# A helical minibinder against ribosomal protein bL25

The binder covers a mixed surface of strands, loops and an alanine-rich helix on large ribosomal subunit protein bL25 from Capnocytophaga. It is 84 residues long and meets the target with two helices. All structures and binding outcomes described here are computed predictions, not measurements.

Target sequence: MQSITIKGSQRESVGKAASKALRNAGQVPCVLYGGDSVLHFSAPEAAFKSIVYTPNVYTAAIELGGKSYAAILQDIQFDPVSDKIIHVDFYQLHDDKEITIEVPIKITGTSPGVMAGGILRIVNRKLKVKALPAKLPDFVEVNISGMEMGNKLYVTKLPQEDYKIMHPDNTVVCQVRISRAAMKAAQEAAKAEKGAKKKK

Starting binder: DDAEIAMYEAKMAMYEVFMKNVADMMADFRRPVAGRSRSERIRLRYYIDSSREYYRNSYQMLLNKYNYHKAKYEEALREKARSQ

Here is the predicted structure of the unmutated complex.
Amino acid sequence: MQSITIKGSQRESVGKAASKALRNAGQVPCVLYGGDSVLHFSAPEAAFKSIVYTPNVYTAAIELGGKSYAAILQDIQFDPVSDKIIHVDFYQLHDDKEITIEVPIKITGTSPGVMAGGILRIVNRKLKVKALPAKLPDFVEVNISGMEMGNKLYVTKLPQEDYKIMHPDNTVVCQVRISRAAMKAAQEAAKAEKGAKKKK
Amino acid sequence: DDAEIAMYEAKMAMYEVFMKNVADMMADFRRPVAGRSRSERIRLRYYIDSSREYYRNSYQMLLNKYNYHKAKYEEALREKARSQ
Repeated sequence: MQSITIKGSQRESVGKAASKALRNAGQVPCVLYGGDSVLHFSAPEAAFKSIVYTPNVYTAAIELGGKSYAAILQDIQFDPVSDKIIHVDFYQLHDDKEITIEVPIKITGTSPGVMAGGILRIVNRKLKVKALPAKLPDFVEVNISGMEMGNKLYVTKLPQEDYKIMHPDNTVVCQVRISRAAMKAAQEAAKAEKGAKKKK
Repeated sequence: DDAEIAMYEAKMAMYEVFMKNVADMMADFRRPVAGRSRSERIRLRYYIDSSREYYRNSYQMLLNKYNYHKAKYEEALREKARSQ
């Protein structure tokens, strides 16, 4: 999992007035928890663009006073009028401690059911995974190459060697739905193909 | 010759239906997410965008099959015209 560096400044004052002053100066008040103590810091709003407005899942390398903390973005508060980021919560990662995060799925392969006219329906676009930070994936690969029309793919069919998927076994990831219009068109094409089989 | 022309035409019509089904799935990605926070809505839109690649690639594969049968259809029509 890739990491985005956020250079922050440790805060001495954490009151309402201090937070407003930081925001007026273009800074975002943040908290880092999950370690030995709660750390309050600030960073420029621009530093968060790469981790907030992205299709990718990143960890954060938070630099405070010459120390670097590996963390995951936990929560973001937006101002409802201006849409500016007003507060960010980070959870500290530890090399020896598992964490659960949501990661997107990535569909791979070509479904014979879809090629026959079925419709792939993605039921779960993201899945909760539990692993040590070094084993966290960028995505969960969902190979649909074996999916025929009417088939469902359950989480139990997904690889879980380096991480555990934290969903019940009967959780459907995706399915190939039957289409009546596609079946009718395929029947008509098959009928026409039989007629052409009488080639010399 | 006429049987081959009919087959290619039926295949083209079949792949048109398959492509429409995929296009309808891509159009449904804009489903509203009422009751969710702004950060959840931003993250959900991000997951929807990652799913688009699958449907776009699926559509392109079906279009390639449609175009293959269209080229065969047009070739068969030209051969029929030359035989008359």

Each mutant is built on and compared with the baseline, the best design so far. Swaps always refer to binder residues.

## Helix 1 and the ends of the interface

The first mutant combines M7L and V17A in helix 1. Binder M7 rests on target A192, E193 and A196, and binder V17 on target A181, A182 and A185. This variant is predicted to bind about as well as the baseline. Leucine keeps methionine's partners while alanine only grazes the target helix, suggesting that valine's packing is dispensable.

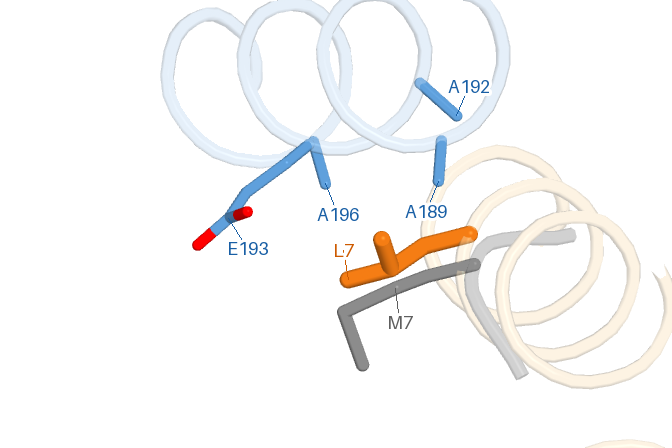
M7L is shown with the old side chain in gray, the new one in orange, and target A189, A192, E193 and A196 in blue. Throughout, dashed lines are the polar contacts of just the one model drawn; some don't hold up in repeat predictions, and the text doesn't count them.

M7L is next paired with V17L, again replacing the methionine and valine that lie along the target helix. Predicted binding is preserved. Binder L17 reaches only target A181, so position 17 appears to accept a larger side chain as well as a smaller one.

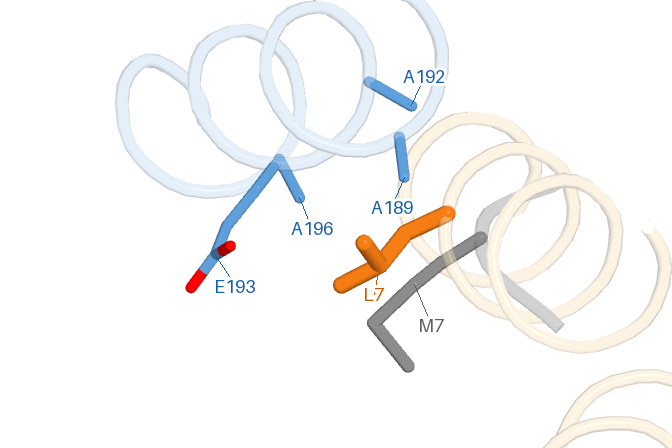
M7L is shown beside target A189, A192, E193 and A196.

M7I comes with R38A, which replaces a helix 2 arginine salt-bridged to target D83. Following these swaps, the binder is expected to bind about as strongly as before. Isoleucine covers the same patch as methionine. Binder A38 hydrogen-bonds to target D83 through its backbone, which may offset the lost bridge.

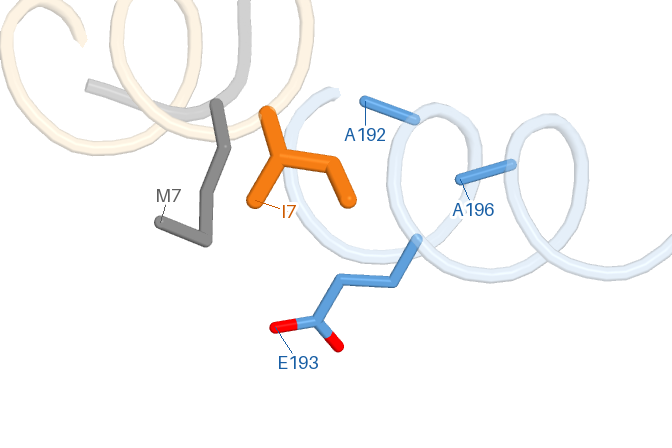
M7I is shown with target A192, E193 and A196.

M7I is then joined by F18Y, at a helix 1 ring that touches target A116, G117 and A182. In modelled binding, this variant is little different from the starting design, which remains the baseline. Tyrosine adds contact with target M115 and a hydrogen bond to the target A116 backbone. Binder Y55 loses its bond to the target L120 backbone, so gains and losses may cancel.

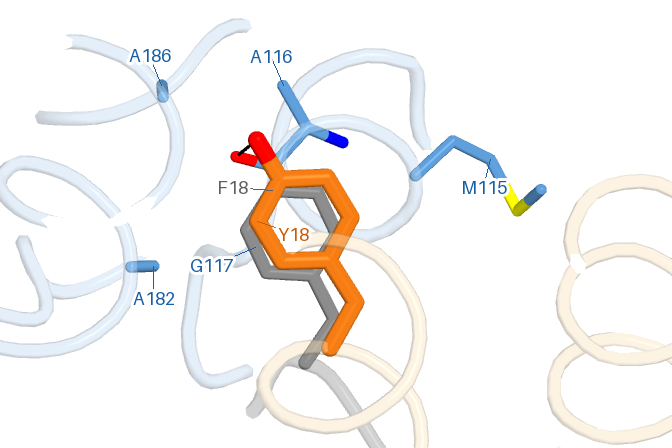
F18Y is shown among target M115, A116, G117 and A182.

## Along the target's strands

R43F and Y54S both alter helix 2. Binder R43 only brushes target V52, whereas binder Y54 lies against target I107, L120 and I144. This variant is predicted to bind more avidly than the baseline, and both swaps carry forward.

The new phenylalanine meets target P104, R125 and K126. The serine contacts target I107 and T108 and hydrogen-bonds to the backbone of target G109. Engaging a nearly idle position could explain the gain, but neither swap is tested alone.

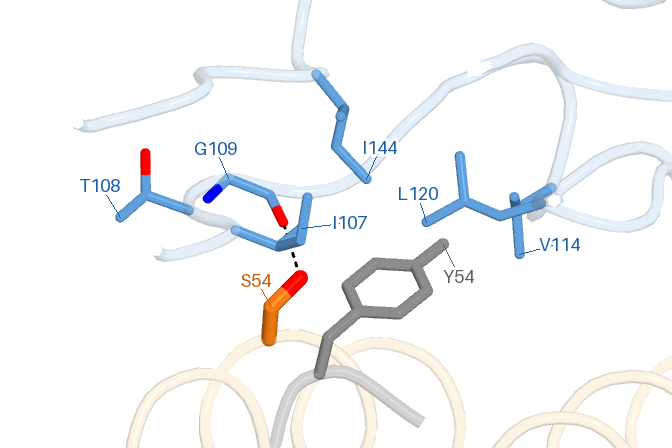
Y54S is shown with target I107, T108, G109, L120 and I144.

D49E alters a helix 2 residue with no lasting target contact, and S54F replaces the serine bonded to target G109. Computed binding is preserved, and the baseline stands. Glutamate also finds no partner. Phenylalanine covers target I107, L120 and I144, but binder S51 loses its hold on target I107. The result looks like an even trade of hydrogen bonds for hydrophobic packing.

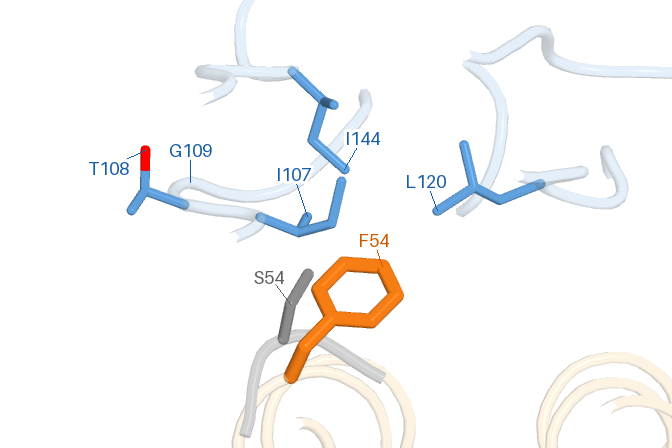
S54F is shown near target I107, T108, G109, L120 and I144.

S54F replaces the same serine again, now with P32E at the end of helix 1, where proline has no steady target partner. Following these swaps, the binder is predicted to bind far more strongly, and this mutant becomes the baseline.

Binder E32 forms a salt bridge with target R125, and binder F54 settles against target V114, L120 and I144. Helix 2 contacts also shift: binder L44, R45 and Y46 pick up target K126, P55 and K106, respectively. Since S54F brings no gain alongside D49E, P32E is the likelier driver, perhaps in concert with the ring. Glutamate complements the arginine's charge, and removing proline may let the backbone adjust.

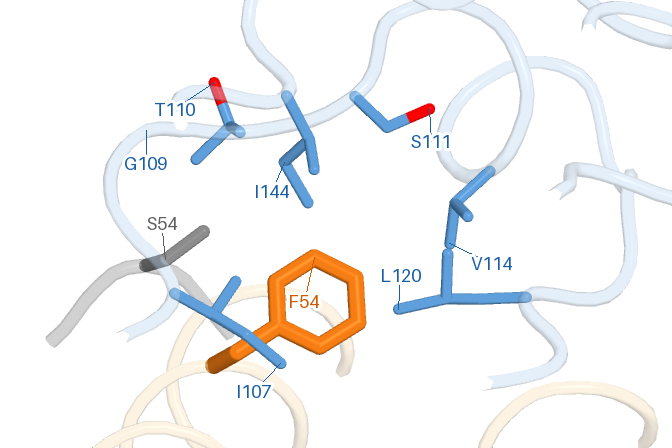
S54F is shown amid target I107, V114, L120 and I144.

## The helix 1 face

E4G removes a side chain that skims target A196 and K200. Its companion, N21Q, lengthens one that touches target I119 and hydrogen-bonds to target S179 and the G117 backbone. The variant is comparable to the baseline in predicted binding and is not kept. Glutamine retains asparagine's contacts, probably because it offers the same amide group, and position 4 has little to lose.

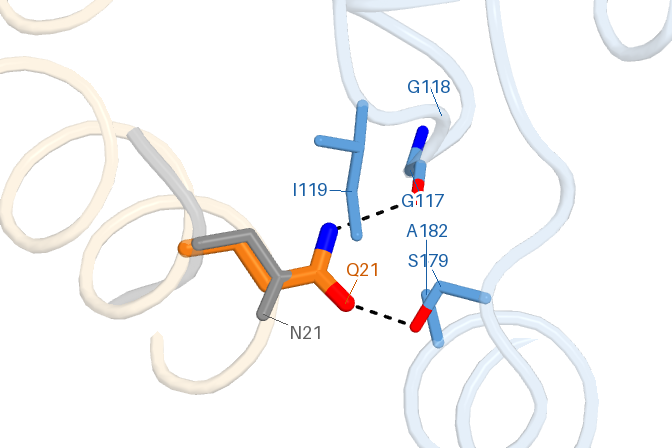
N21Q is shown with target G117, I119 and S179.

## Helix 2 and the preceding loop

I42K and Y47Q come together. Binder I42 leans on target F78. Binder Y47 lies across target I105, I122 and R125, hydrogen-bonding to that arginine and pairing backbones with target I105. This variant is expected to bind less avidly than the baseline and is dropped. Lysine scarcely reaches target V52 and Y53, glutamine contacts only target P104, and binder R38 loses packing against target F78 and D83. Both swaps exchange hydrophobic surface for flexible polar groups, so either could be responsible.

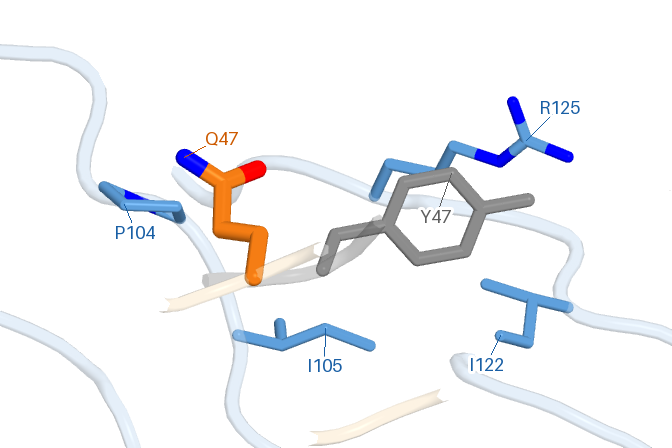
Y47Q is shown beside target P104, I105, I122 and R125.

Y47Q is also tried with F54Y, at the ring lying against target V114, L120 and I144. Predicted binding is impaired, so neither swap is kept. Binder Y54 retains those partners and adds target I107. Binder Q47 keeps the backbone pairing but loses target I122 and the hydrogen bond to target R125. Y47Q is common to both setbacks, which implicates the missing ring, though the added hydroxyl at position 54 may also carry a cost.

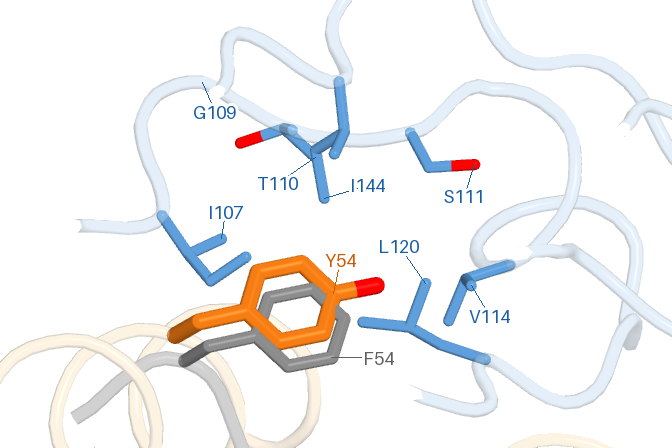
F54Y is shown among target I107, V114, L120 and I144.

R36M replaces a loop arginine close to the like-charged target R125, while F43M replaces a ring that now sits on target Y58, L73, D75 and I76. Following these swaps, the binder is modelled to bind about as strongly as before, and the baseline holds. Both methionines make only glancing contact. At target R125, binder E32 loses its packing and binder Y47 its hydrogen bond. Relief of charge repulsion may balance these losses.

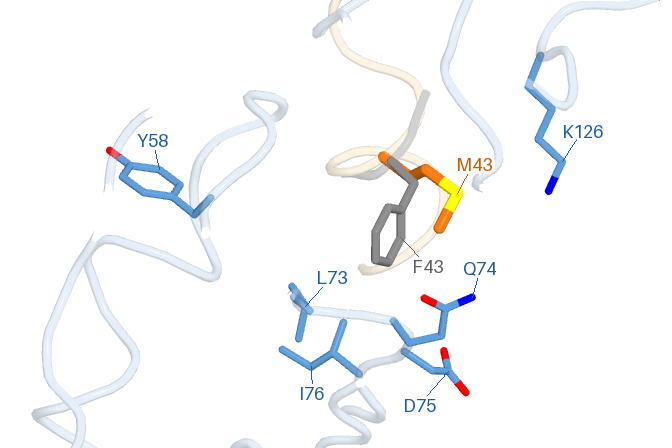
F43M is shown with target Y58, L73, D75 and I76.

## The target's alanine-rich helix and its neighbours

E4I changes the glutamate skimming target A196 and K200, and L62V shortens a helix 2 leucine resting on target M115. The variant is much like the baseline in computed binding. Isoleucine meets target K200, and valine still reaches target M115, so a smaller hydrophobic group seems sufficient at position 62.

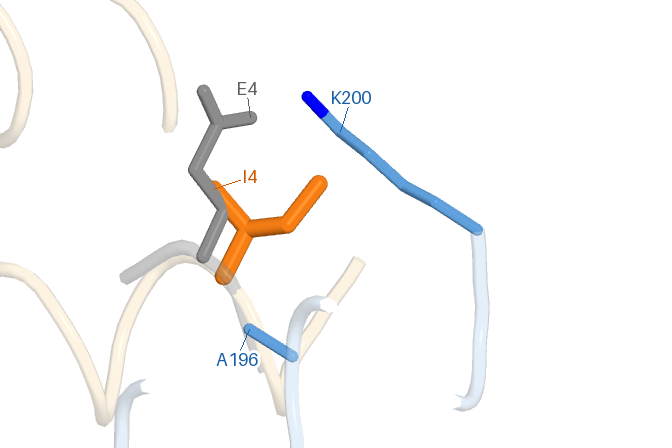
E4I is shown near target A196 and K200.

E4D shortens that same glutamate, while F18S removes the ring touching target M115, A116, G117 and A182. This variant is predicted to bind about as well as the baseline. Serine hydrogen-bonds to the target G117 backbone, and binder D4 and D1 form salt bridges with target K200 and K199, respectively. These polar contacts may compensate for the ring.

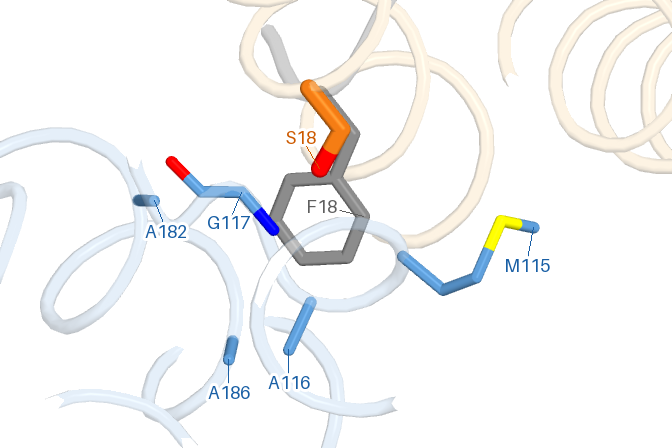
F18S is shown with target M115, A116, G117 and A182.

K11F replaces a helix 1 lysine salt-bridged to target E193, and R36M again removes the charge near target R125. Modelled binding is preserved. Phenylalanine lies against target A189 and E193, possibly substituting packing for charge pairing. Target R125 gains a salt bridge with binder E40 but loses contacts with binder E32 and Y47.

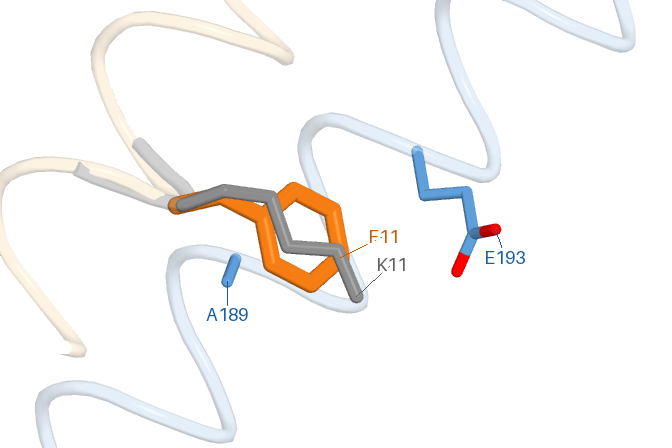
K11F is shown beside target A189 and E193.

M14L alters a helix 1 residue spanning target A185, A186 and A189, and R36A trims the arginine near target R125. Following these swaps, the binder is expected to bind about as strongly as before. Leucine covers the same alanines, and target R125 makes the same exchange of contacts as in the previous mutant, apparently an even one.

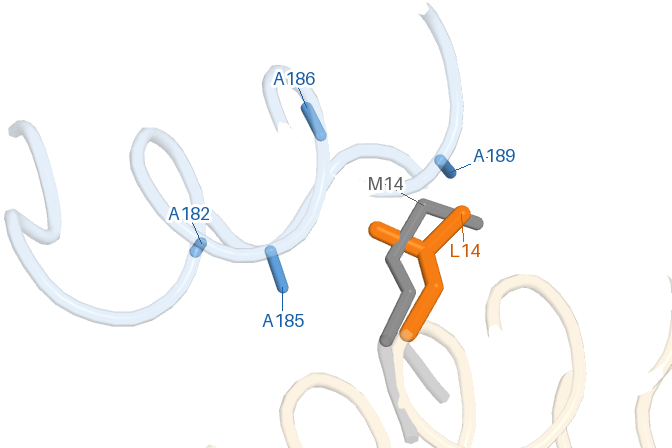
M14L is shown with target A185, A186 and A189.

## What the target wants from a binder

The best design overall is the baseline set by P32E and S54F. It differs from the start by P32E, R43F and Y54F, and is predicted to bind far more strongly, with a confidently modelled interface.

Final binder: DDAEIAMYEAKMAMYEVFMKNVADMMADFRREVAGRSRSERIFLRYYIDSSREFYRNSYQMLLNKYNYHKAKYEEALREKARSQ

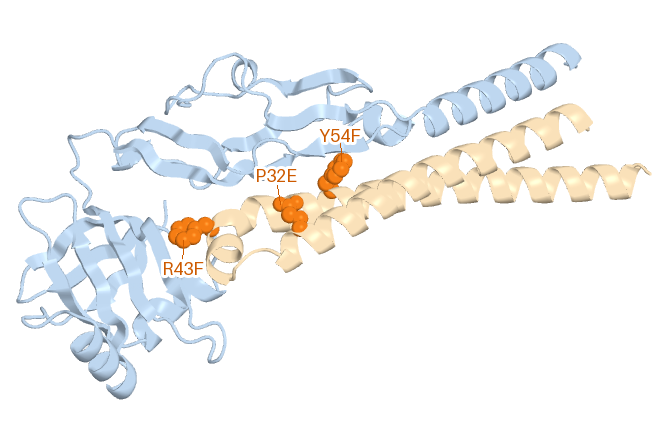
The final complex is shown with the target in pale blue, the binder in pale orange, and side chains that differ from the start as orange spheres.

The predictions favor a binder that grips the target's strands and the adjoining loop. That means glutamate at binder position 32 to pair with target R125, and tyrosine at 47 to cover target I105, I122 and R125. Alongside these, they favor isoleucine at 42 against target F78 and phenylalanine at 54 against target V114, L120 and I144. Phenylalanine also suits position 43, though methionine is tolerated together with R36M.

Helix 1 is more permissive where it follows the target helix. Nonpolar side chains of varying shape serve at binder positions 7, 14 and 17, as does either amide at 21. The main change to avoid is trading helix 2 packing for flexible polar side chains, especially glutamine at 47 and possibly lysine at 42.